The target was a carbohydrate-binding module family 20 domain-containing protein from Eubacteriales.

Target sequence: MWLMKNAGNTIPVTIHIRNASTDWGQSVYISGNCAELGNWDPSKAAGPAACPNYPEWILTVYIPAGQKIEFKAIKKNAAGNVIWQSGDNRSYTVPASGAGTVNIDW

Starting nanobody, numbered sequentially along the chain: EVQLVESGGGLVQTGDSLRLSCAASGSTFTPDFMAWFRQAPGKQRELVARVSLNGNPNYADFAKVRFTISRDTAKQTVYLQMSSLRPEDTAVYYCAVMVRGLDYWGQGTQVTVSS

All structures and outcomes here come from computational prediction, not from measurement.

The first step, the Gly101Pro substitution in CDR3, greatly reduced predicted affinity. The glycine had only grazed the target's Ser27 and Pro48, and the proline grazed its Ala78 instead. New contacts elsewhere, including one from binder Arg100 to target Pro48, did not compensate. With so little direct contact at stake, the loop may have needed glycine's backbone freedom.

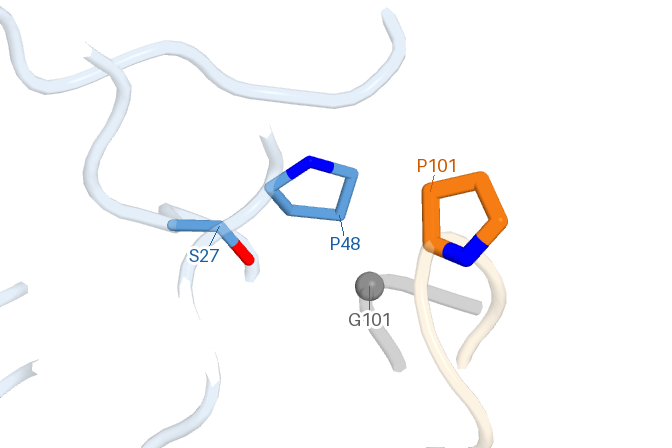
Gly101Pro near target Ser27 and Pro48, with the old side chain in gray, the new one in orange and target residues in blue. The close-ups each come from a single predicted structure, whose polar contacts are dashed; only those that persist from model to model count as bonds in the text.

Making Asn54Gly and Val97Tyr together sent predicted binding sharply down. In CDR2, Asn54 had rested against the target's Asn53 and hydrogen-bonded to the backbone of its Tyr54. Glycine traded both for a backbone-to-backbone bond with target Pro52. In CDR3, valine and tyrosine alike only brushed target Trp24. The visible loss was at binder position 54, but the bulky tyrosine could also have contributed.

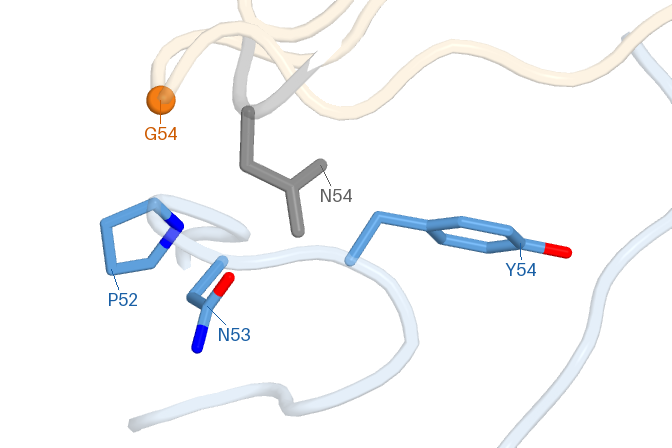
Asn54Gly beside target Pro52, Asn53 and Tyr54.

With Asn56Tyr, the binder was predicted to grip the target better, and this became the running best. Both the old and new CDR2 residues lay against the target's Tyr54. The partner stayed the same, so the gain plausibly came from an aromatic ring offering it a broader surface than a small amide could.

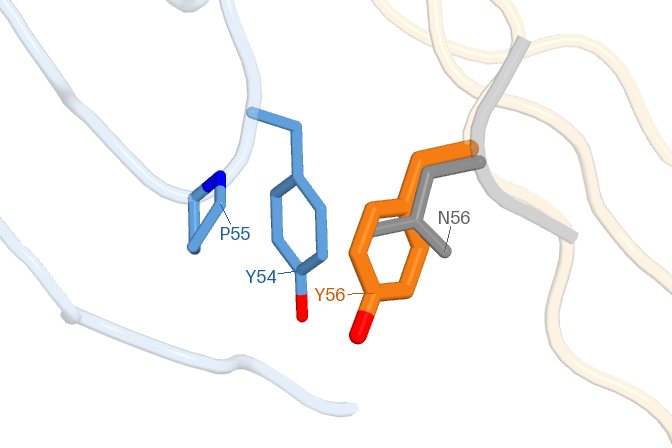
Asn56Tyr beside target Tyr54 and Pro55.

Once Asn58Asp and Met98His were added, the binder was expected to bind more tightly, and both were carried forward. CDR2 position 58 made only glancing contact with target Tyr54 before and after. In CDR3, His98 kept methionine's packing against the target's Trp24 and Gly25 while adding hydrogen bonds to its Gln26 backbone and to Ser27. That suggested histidine was responsible, although this step alone could not separate the two mutations.

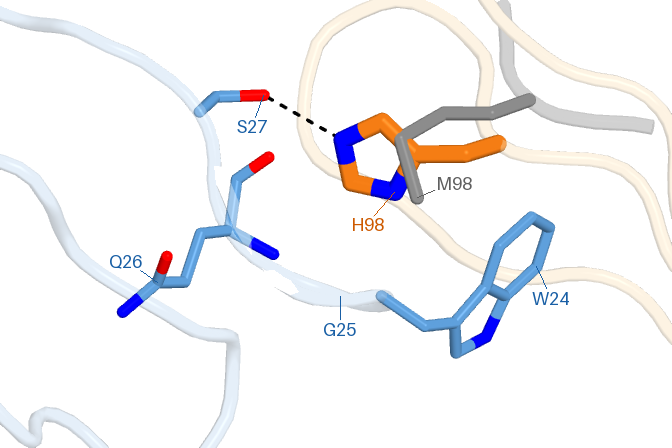
Met98His with target Trp24, Gly25, Gln26 and Ser27.

The effect of Asn54His on predicted binding was detrimental. Like asparagine in the running best, histidine hydrogen-bonded to the target's Asn53 and packed against its Asn53 and Tyr54. However, it missed the bond to that tyrosine's backbone, and binder Ser52 lost its contact with the same tyrosine. The ring probably fitted this stretch less well than the amide.

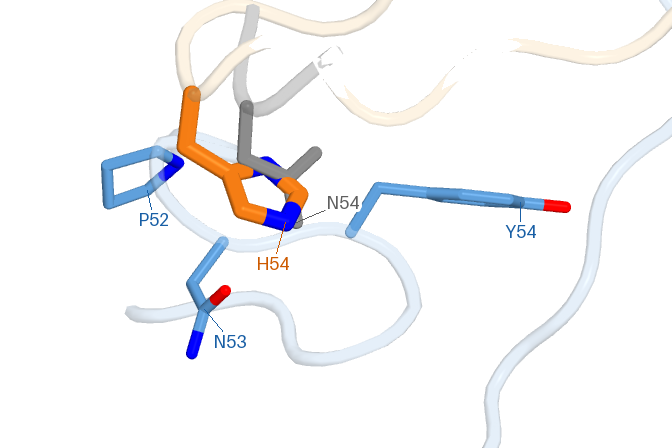
Asn54His beside target Pro52, Asn53 and Tyr54.

Modelled binding under His98Ser was impaired. Serine still touched the target's Trp24, but gave up the packing on Gly25 and the hydrogen bonds to Gln26 and Ser27. Binder Asp32 also stopped packing against target Cys51. A hydroxyl can hydrogen-bond, but this one was presumably too close to its own backbone to reach histidine's partners.

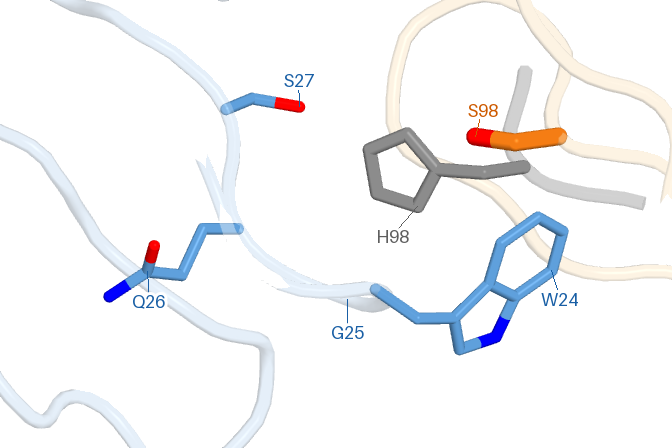
His98Ser with target Trp24, Gly25, Gln26 and Ser27.

The paired CDR1 substitutions Asp32Glu and Ala35Gly were about neutral for predicted affinity, and were not kept. Glutamate stayed against the target's Cys51 but lacked aspartate's hydrogen bond to its backbone. Glycine, without alanine's methyl group, hardly reached target Trp24. The contacts do not explain why these losses were tolerated, but neither interaction looked indispensable.

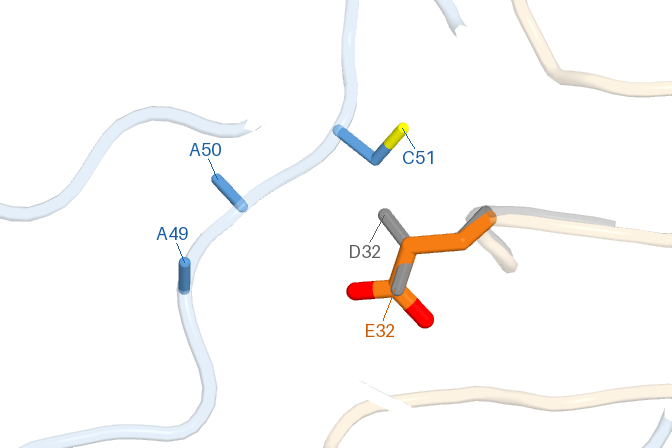
Asp32Glu near target Ala49, Ala50 and Cys51.

Making the reversion His98Met brought predicted binding down. Methionine still covered the target's Trp24 and Gly25, but both hydrogen bonds, to Gln26 and Ser27, disappeared. A new contact between binder Asn54 and target Pro52 did not make up for them. Because the binder retained Asp58, this step isolated the benefit of histidine and suggested that packing alone was not enough here.

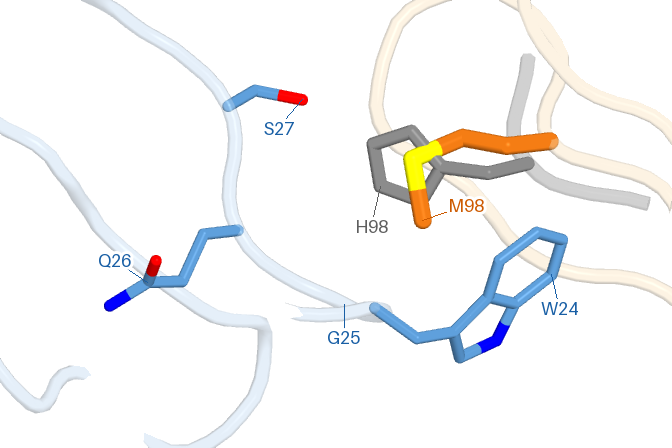
His98Met with target Trp24, Gly25, Gln26 and Ser27.

With Arg50Val, the binder's predicted grip was far worse. This CDR2 arginine had spanned the target site, lying against Trp24 while hydrogen-bonding to the Thr22 backbone and to Tyr54. Short, nonpolar valine kept only the tryptophan contact, and binder Tyr56 also came away from target Tyr54. Arginine's length and polar tip seemed to tie the two target aromatics into one interface.

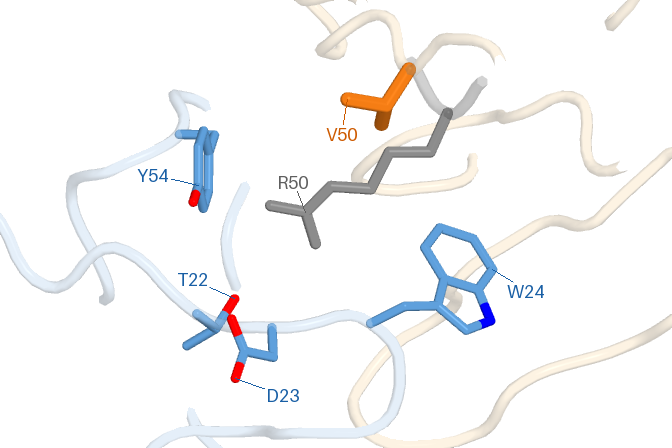
Arg50Val with target Thr22, Asp23, Trp24 and Tyr54.

Once Arg100Thr and Asp103Leu were introduced into CDR3, the binder was predicted to bind more loosely. Position 100 only skimmed the target's Pro48 either way. Leu103 kept aspartate's contact with target Trp24 and reached Gly25 as well, but binder His98 lost its bond to the target's Gln26 backbone. Extra nonpolar contact may have been a poor exchange for that bond, though either mutation could have been responsible.

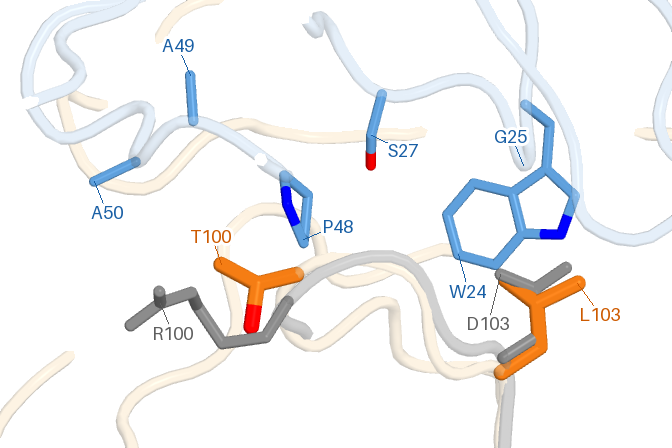
Asp103Leu and Arg100Thr with target Trp24, Gly25, Ser27, Pro48, Ala49 and Ala50.

The effect of Asp103Val alone on computed binding was unfavorable. Valine sat against the target's Trp24 as aspartate had, yet the bond from binder His98 to the target's Gln26 backbone went missing again. The aspartate may therefore have helped hold the histidine in position, a role its own target contact would not reveal.

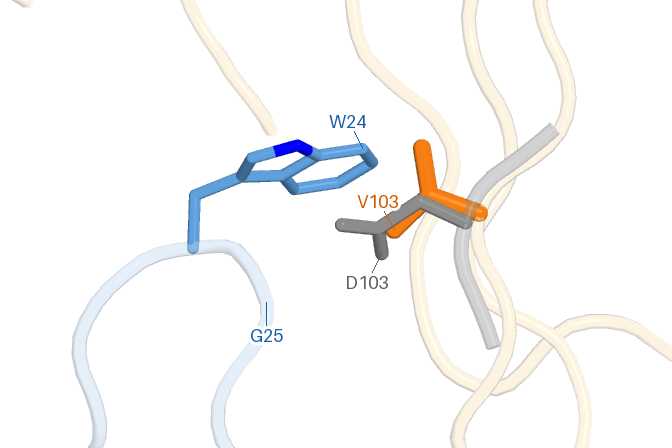
Asp103Val beside target Trp24 and Gly25.

Predicted binding under His98Asn was severely impaired. On the target side, asparagine retained Trp24 but lost Gly25 and the bonds to Gln26 and Ser27. Elsewhere, binder Phe33 gained contact with target Cys51 as binder Asp32 stopped packing there, and binder Asn54 picked up target Pro52. Polarity without histidine's shape and reach was apparently insufficient, although the contacts do not explain why asparagine fared worse than serine.

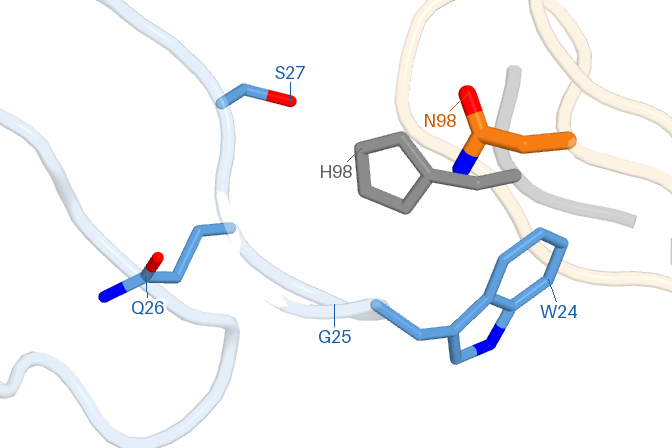
His98Asn with target Trp24, Gly25, Gln26 and Ser27.

The Asn54Ser and Asp103Glu substitutions together reduced predicted affinity. Serine made only faint contact with the target's Pro52, Asn53 and Tyr54, giving up asparagine's hydrogen bonds. Glutamate added a hydrogen bond to target Trp24, but binder His98 lost its bonds to both target Gln26 and Ser27. Two parts of the interface weakened at once, so the cost could not be assigned to one mutation.

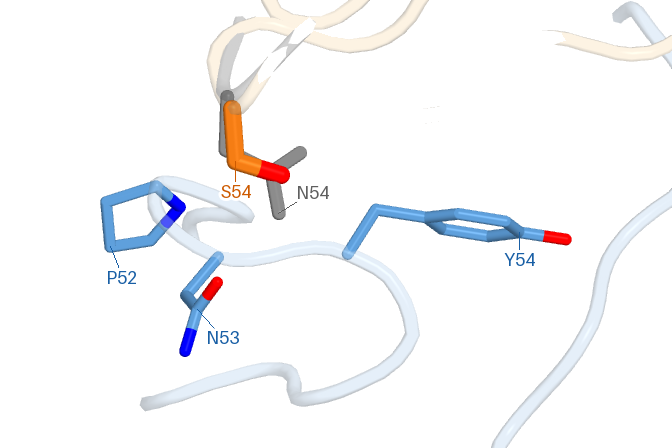
Asn54Ser beside target Pro52, Asn53 and Tyr54.

When Asn54Asp was made, predicted binding stayed about level, and the running best kept its asparagine. Aspartate dropped the hydrogen bond to the target's Asn53, and its packing shifted from Asn53 and Tyr54 to Pro52 and Asn53. It did preserve the bond to the target's Tyr54 backbone, which histidine, serine and glycine had all lacked. That bond looked like the important one.

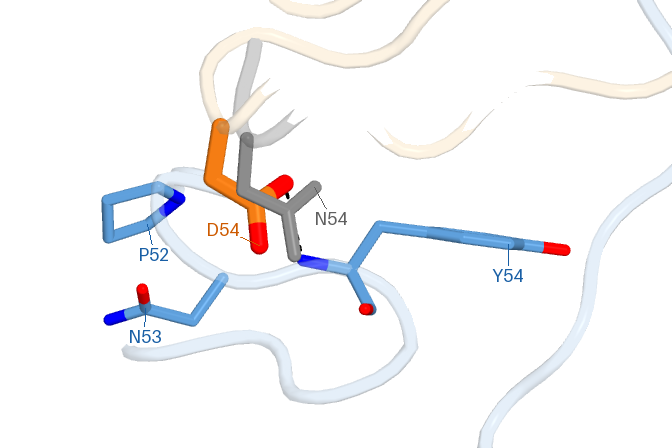
Asn54Asp beside target Pro52, Asn53 and Tyr54.

With Asp32Ser and Tyr56Pro, the binder was expected to grip the target less well. Serine lost aspartate's backbone bond to target Cys51 and scarcely touched that residue. Proline made no consistent target contact, removing the ring that had lain against target Tyr54. Binder Asn54 also switched its hydrogen bonding from that tyrosine's backbone to target Pro52. Proline may have reshaped CDR2, but its effect was not separated from serine's.

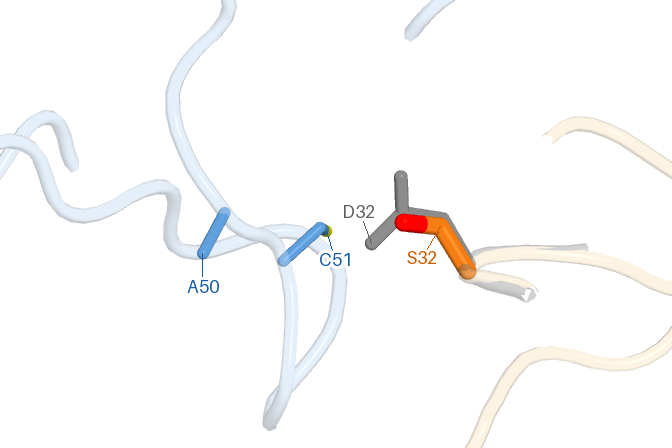
Asp32Ser near target Ala50 and Cys51.

Once Leu53Arg and Pro57Thr were placed in CDR2, the binder was predicted to bind more tightly, making this the running best. Arginine packed against the target's Pro52 just as leucine had, and binder position 57 had no lasting target contact in either form. These contacts do not explain the gain. Removing proline might have relaxed the loop, or arginine might have suited the local environment better, but neither was tried alone.

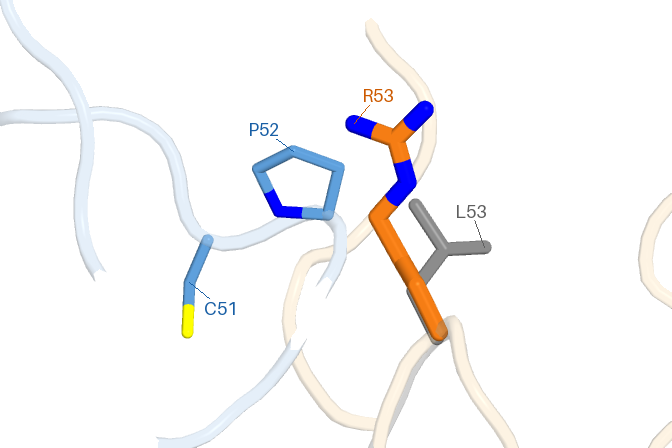
Leu53Arg beside target Cys51 and Pro52.

The effect of Ala96Leu on predicted binding was strongly detrimental. Ala96, at the base of CDR3, had sat directly against the target's Trp24. With leucine, the complex could not be modelled with confidence, so no new contacts could be trusted. The likeliest reading is that the larger side chain took up space the tryptophan needed.

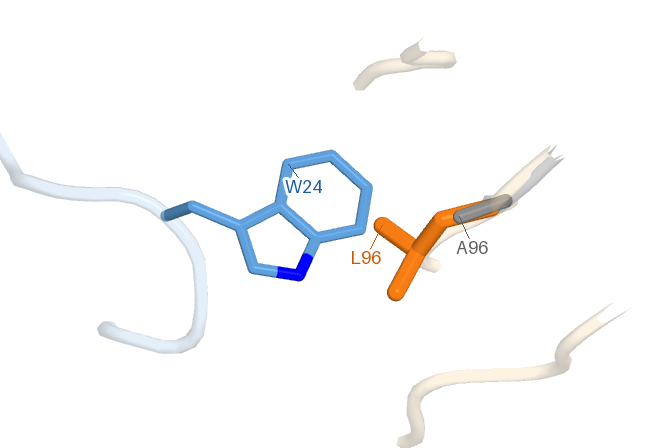
Ala96Leu beside target Trp24, with the variant laid onto the earlier design's pose.

Computed binding under Asp32Met and Ser52Val was heavily impaired. Methionine packed against the target's Cys51 and Pro52 but lost the Cys51 backbone bond, while valine kept serine's contact with target Tyr54. Binder His98 also lost its bond to target Gln26. The Cys51 bond had been dispensable in the Asp32Glu and Ala35Gly variant, so its loss alone seemed an unlikely explanation. Either new nonpolar side chain might have disturbed the fit.

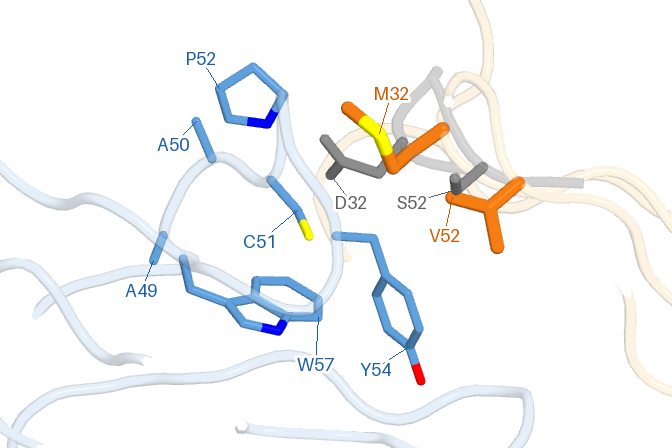
Asp32Met and Ser52Val with target Ala49, Ala50, Cys51, Pro52, Tyr54 and Trp57.

The Asn54Gln substitution was roughly neutral for predicted affinity and was not carried forward. Glutamine preserved the packing against the target's Asn53 and Tyr54 and the bond to the Tyr54 backbone. It also formed a hydrogen bond to target Asn53, which asparagine did not make in this version of the binder. As with aspartate, keeping the backbone bond went with keeping predicted binding.

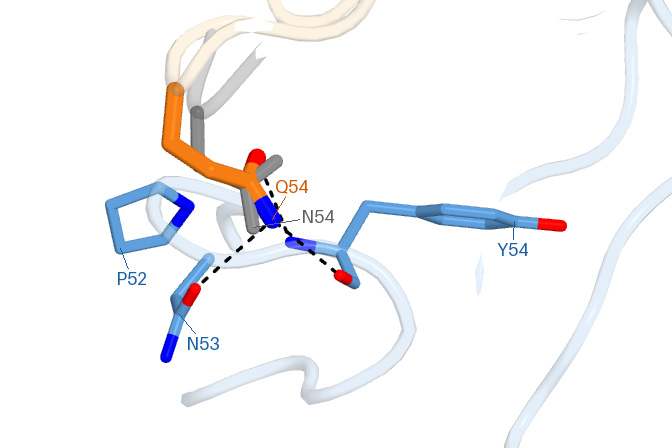
Asn54Gln beside target Pro52, Asn53 and Tyr54.

The best design overall carried Leu53Arg, Asn56Tyr, Pro57Thr, Asn58Asp and Met98His. It was predicted to bind far better than the starting nanobody, with a confidently modelled interface.

Final sequence: EVQLVESGGGLVQTGDSLRLSCAASGSTFTPDFMAWFRQAPGKQRELVARVSRNGYTDYADFAKVRFTISRDTAKQTVYLQMSSLRPEDTAVYYCAVHVRGLDYWGQGTQVTVSS

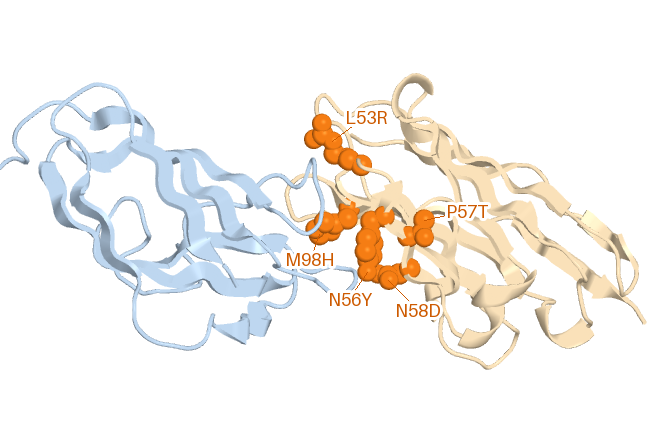
The whole final complex, with the target in pale blue, the binder in pale orange and side chains that differ from the start as orange spheres.

The predictions favored a binder built around two target aromatics, Trp24 and Tyr54. Trp24 was surrounded by the binder's Phe33, Ala35, framework Phe37, Arg50, Ala96, His98 and Asp103. Position 96 was best left small. Position 98 favored histidine, which combined packing with hydrogen bonds to target Gln26 and Ser27. Position 103 favored aspartate, which also hydrogen-bonded to Trp24 in the final model, and every variant that replaced it lost the histidine's bond to Gln26.

Around target Tyr54, the models favored the long, polar Arg50, an aromatic ring at binder position 56, and an amide or carboxylate at binder position 54 able to bond to the tyrosine's backbone. Asparagine, aspartate and glutamine all served there. The binder's Phe33 and Ser52 also packed against this tyrosine, while its Asp32 and Arg53 covered target Cys51 and Pro52. Arg53 and Thr57 were supported only as a pair, and Asp58 had no demonstrated benefit of its own.

The predictions argued against bulk at binder position 96, proline in place of Gly101, a short nonpolar replacement for Arg50, and the combination of Met32 with Val52. More generally, they disfavored keeping or adding nonpolar contact at the expense of the hydrogen bonds around the two target rings.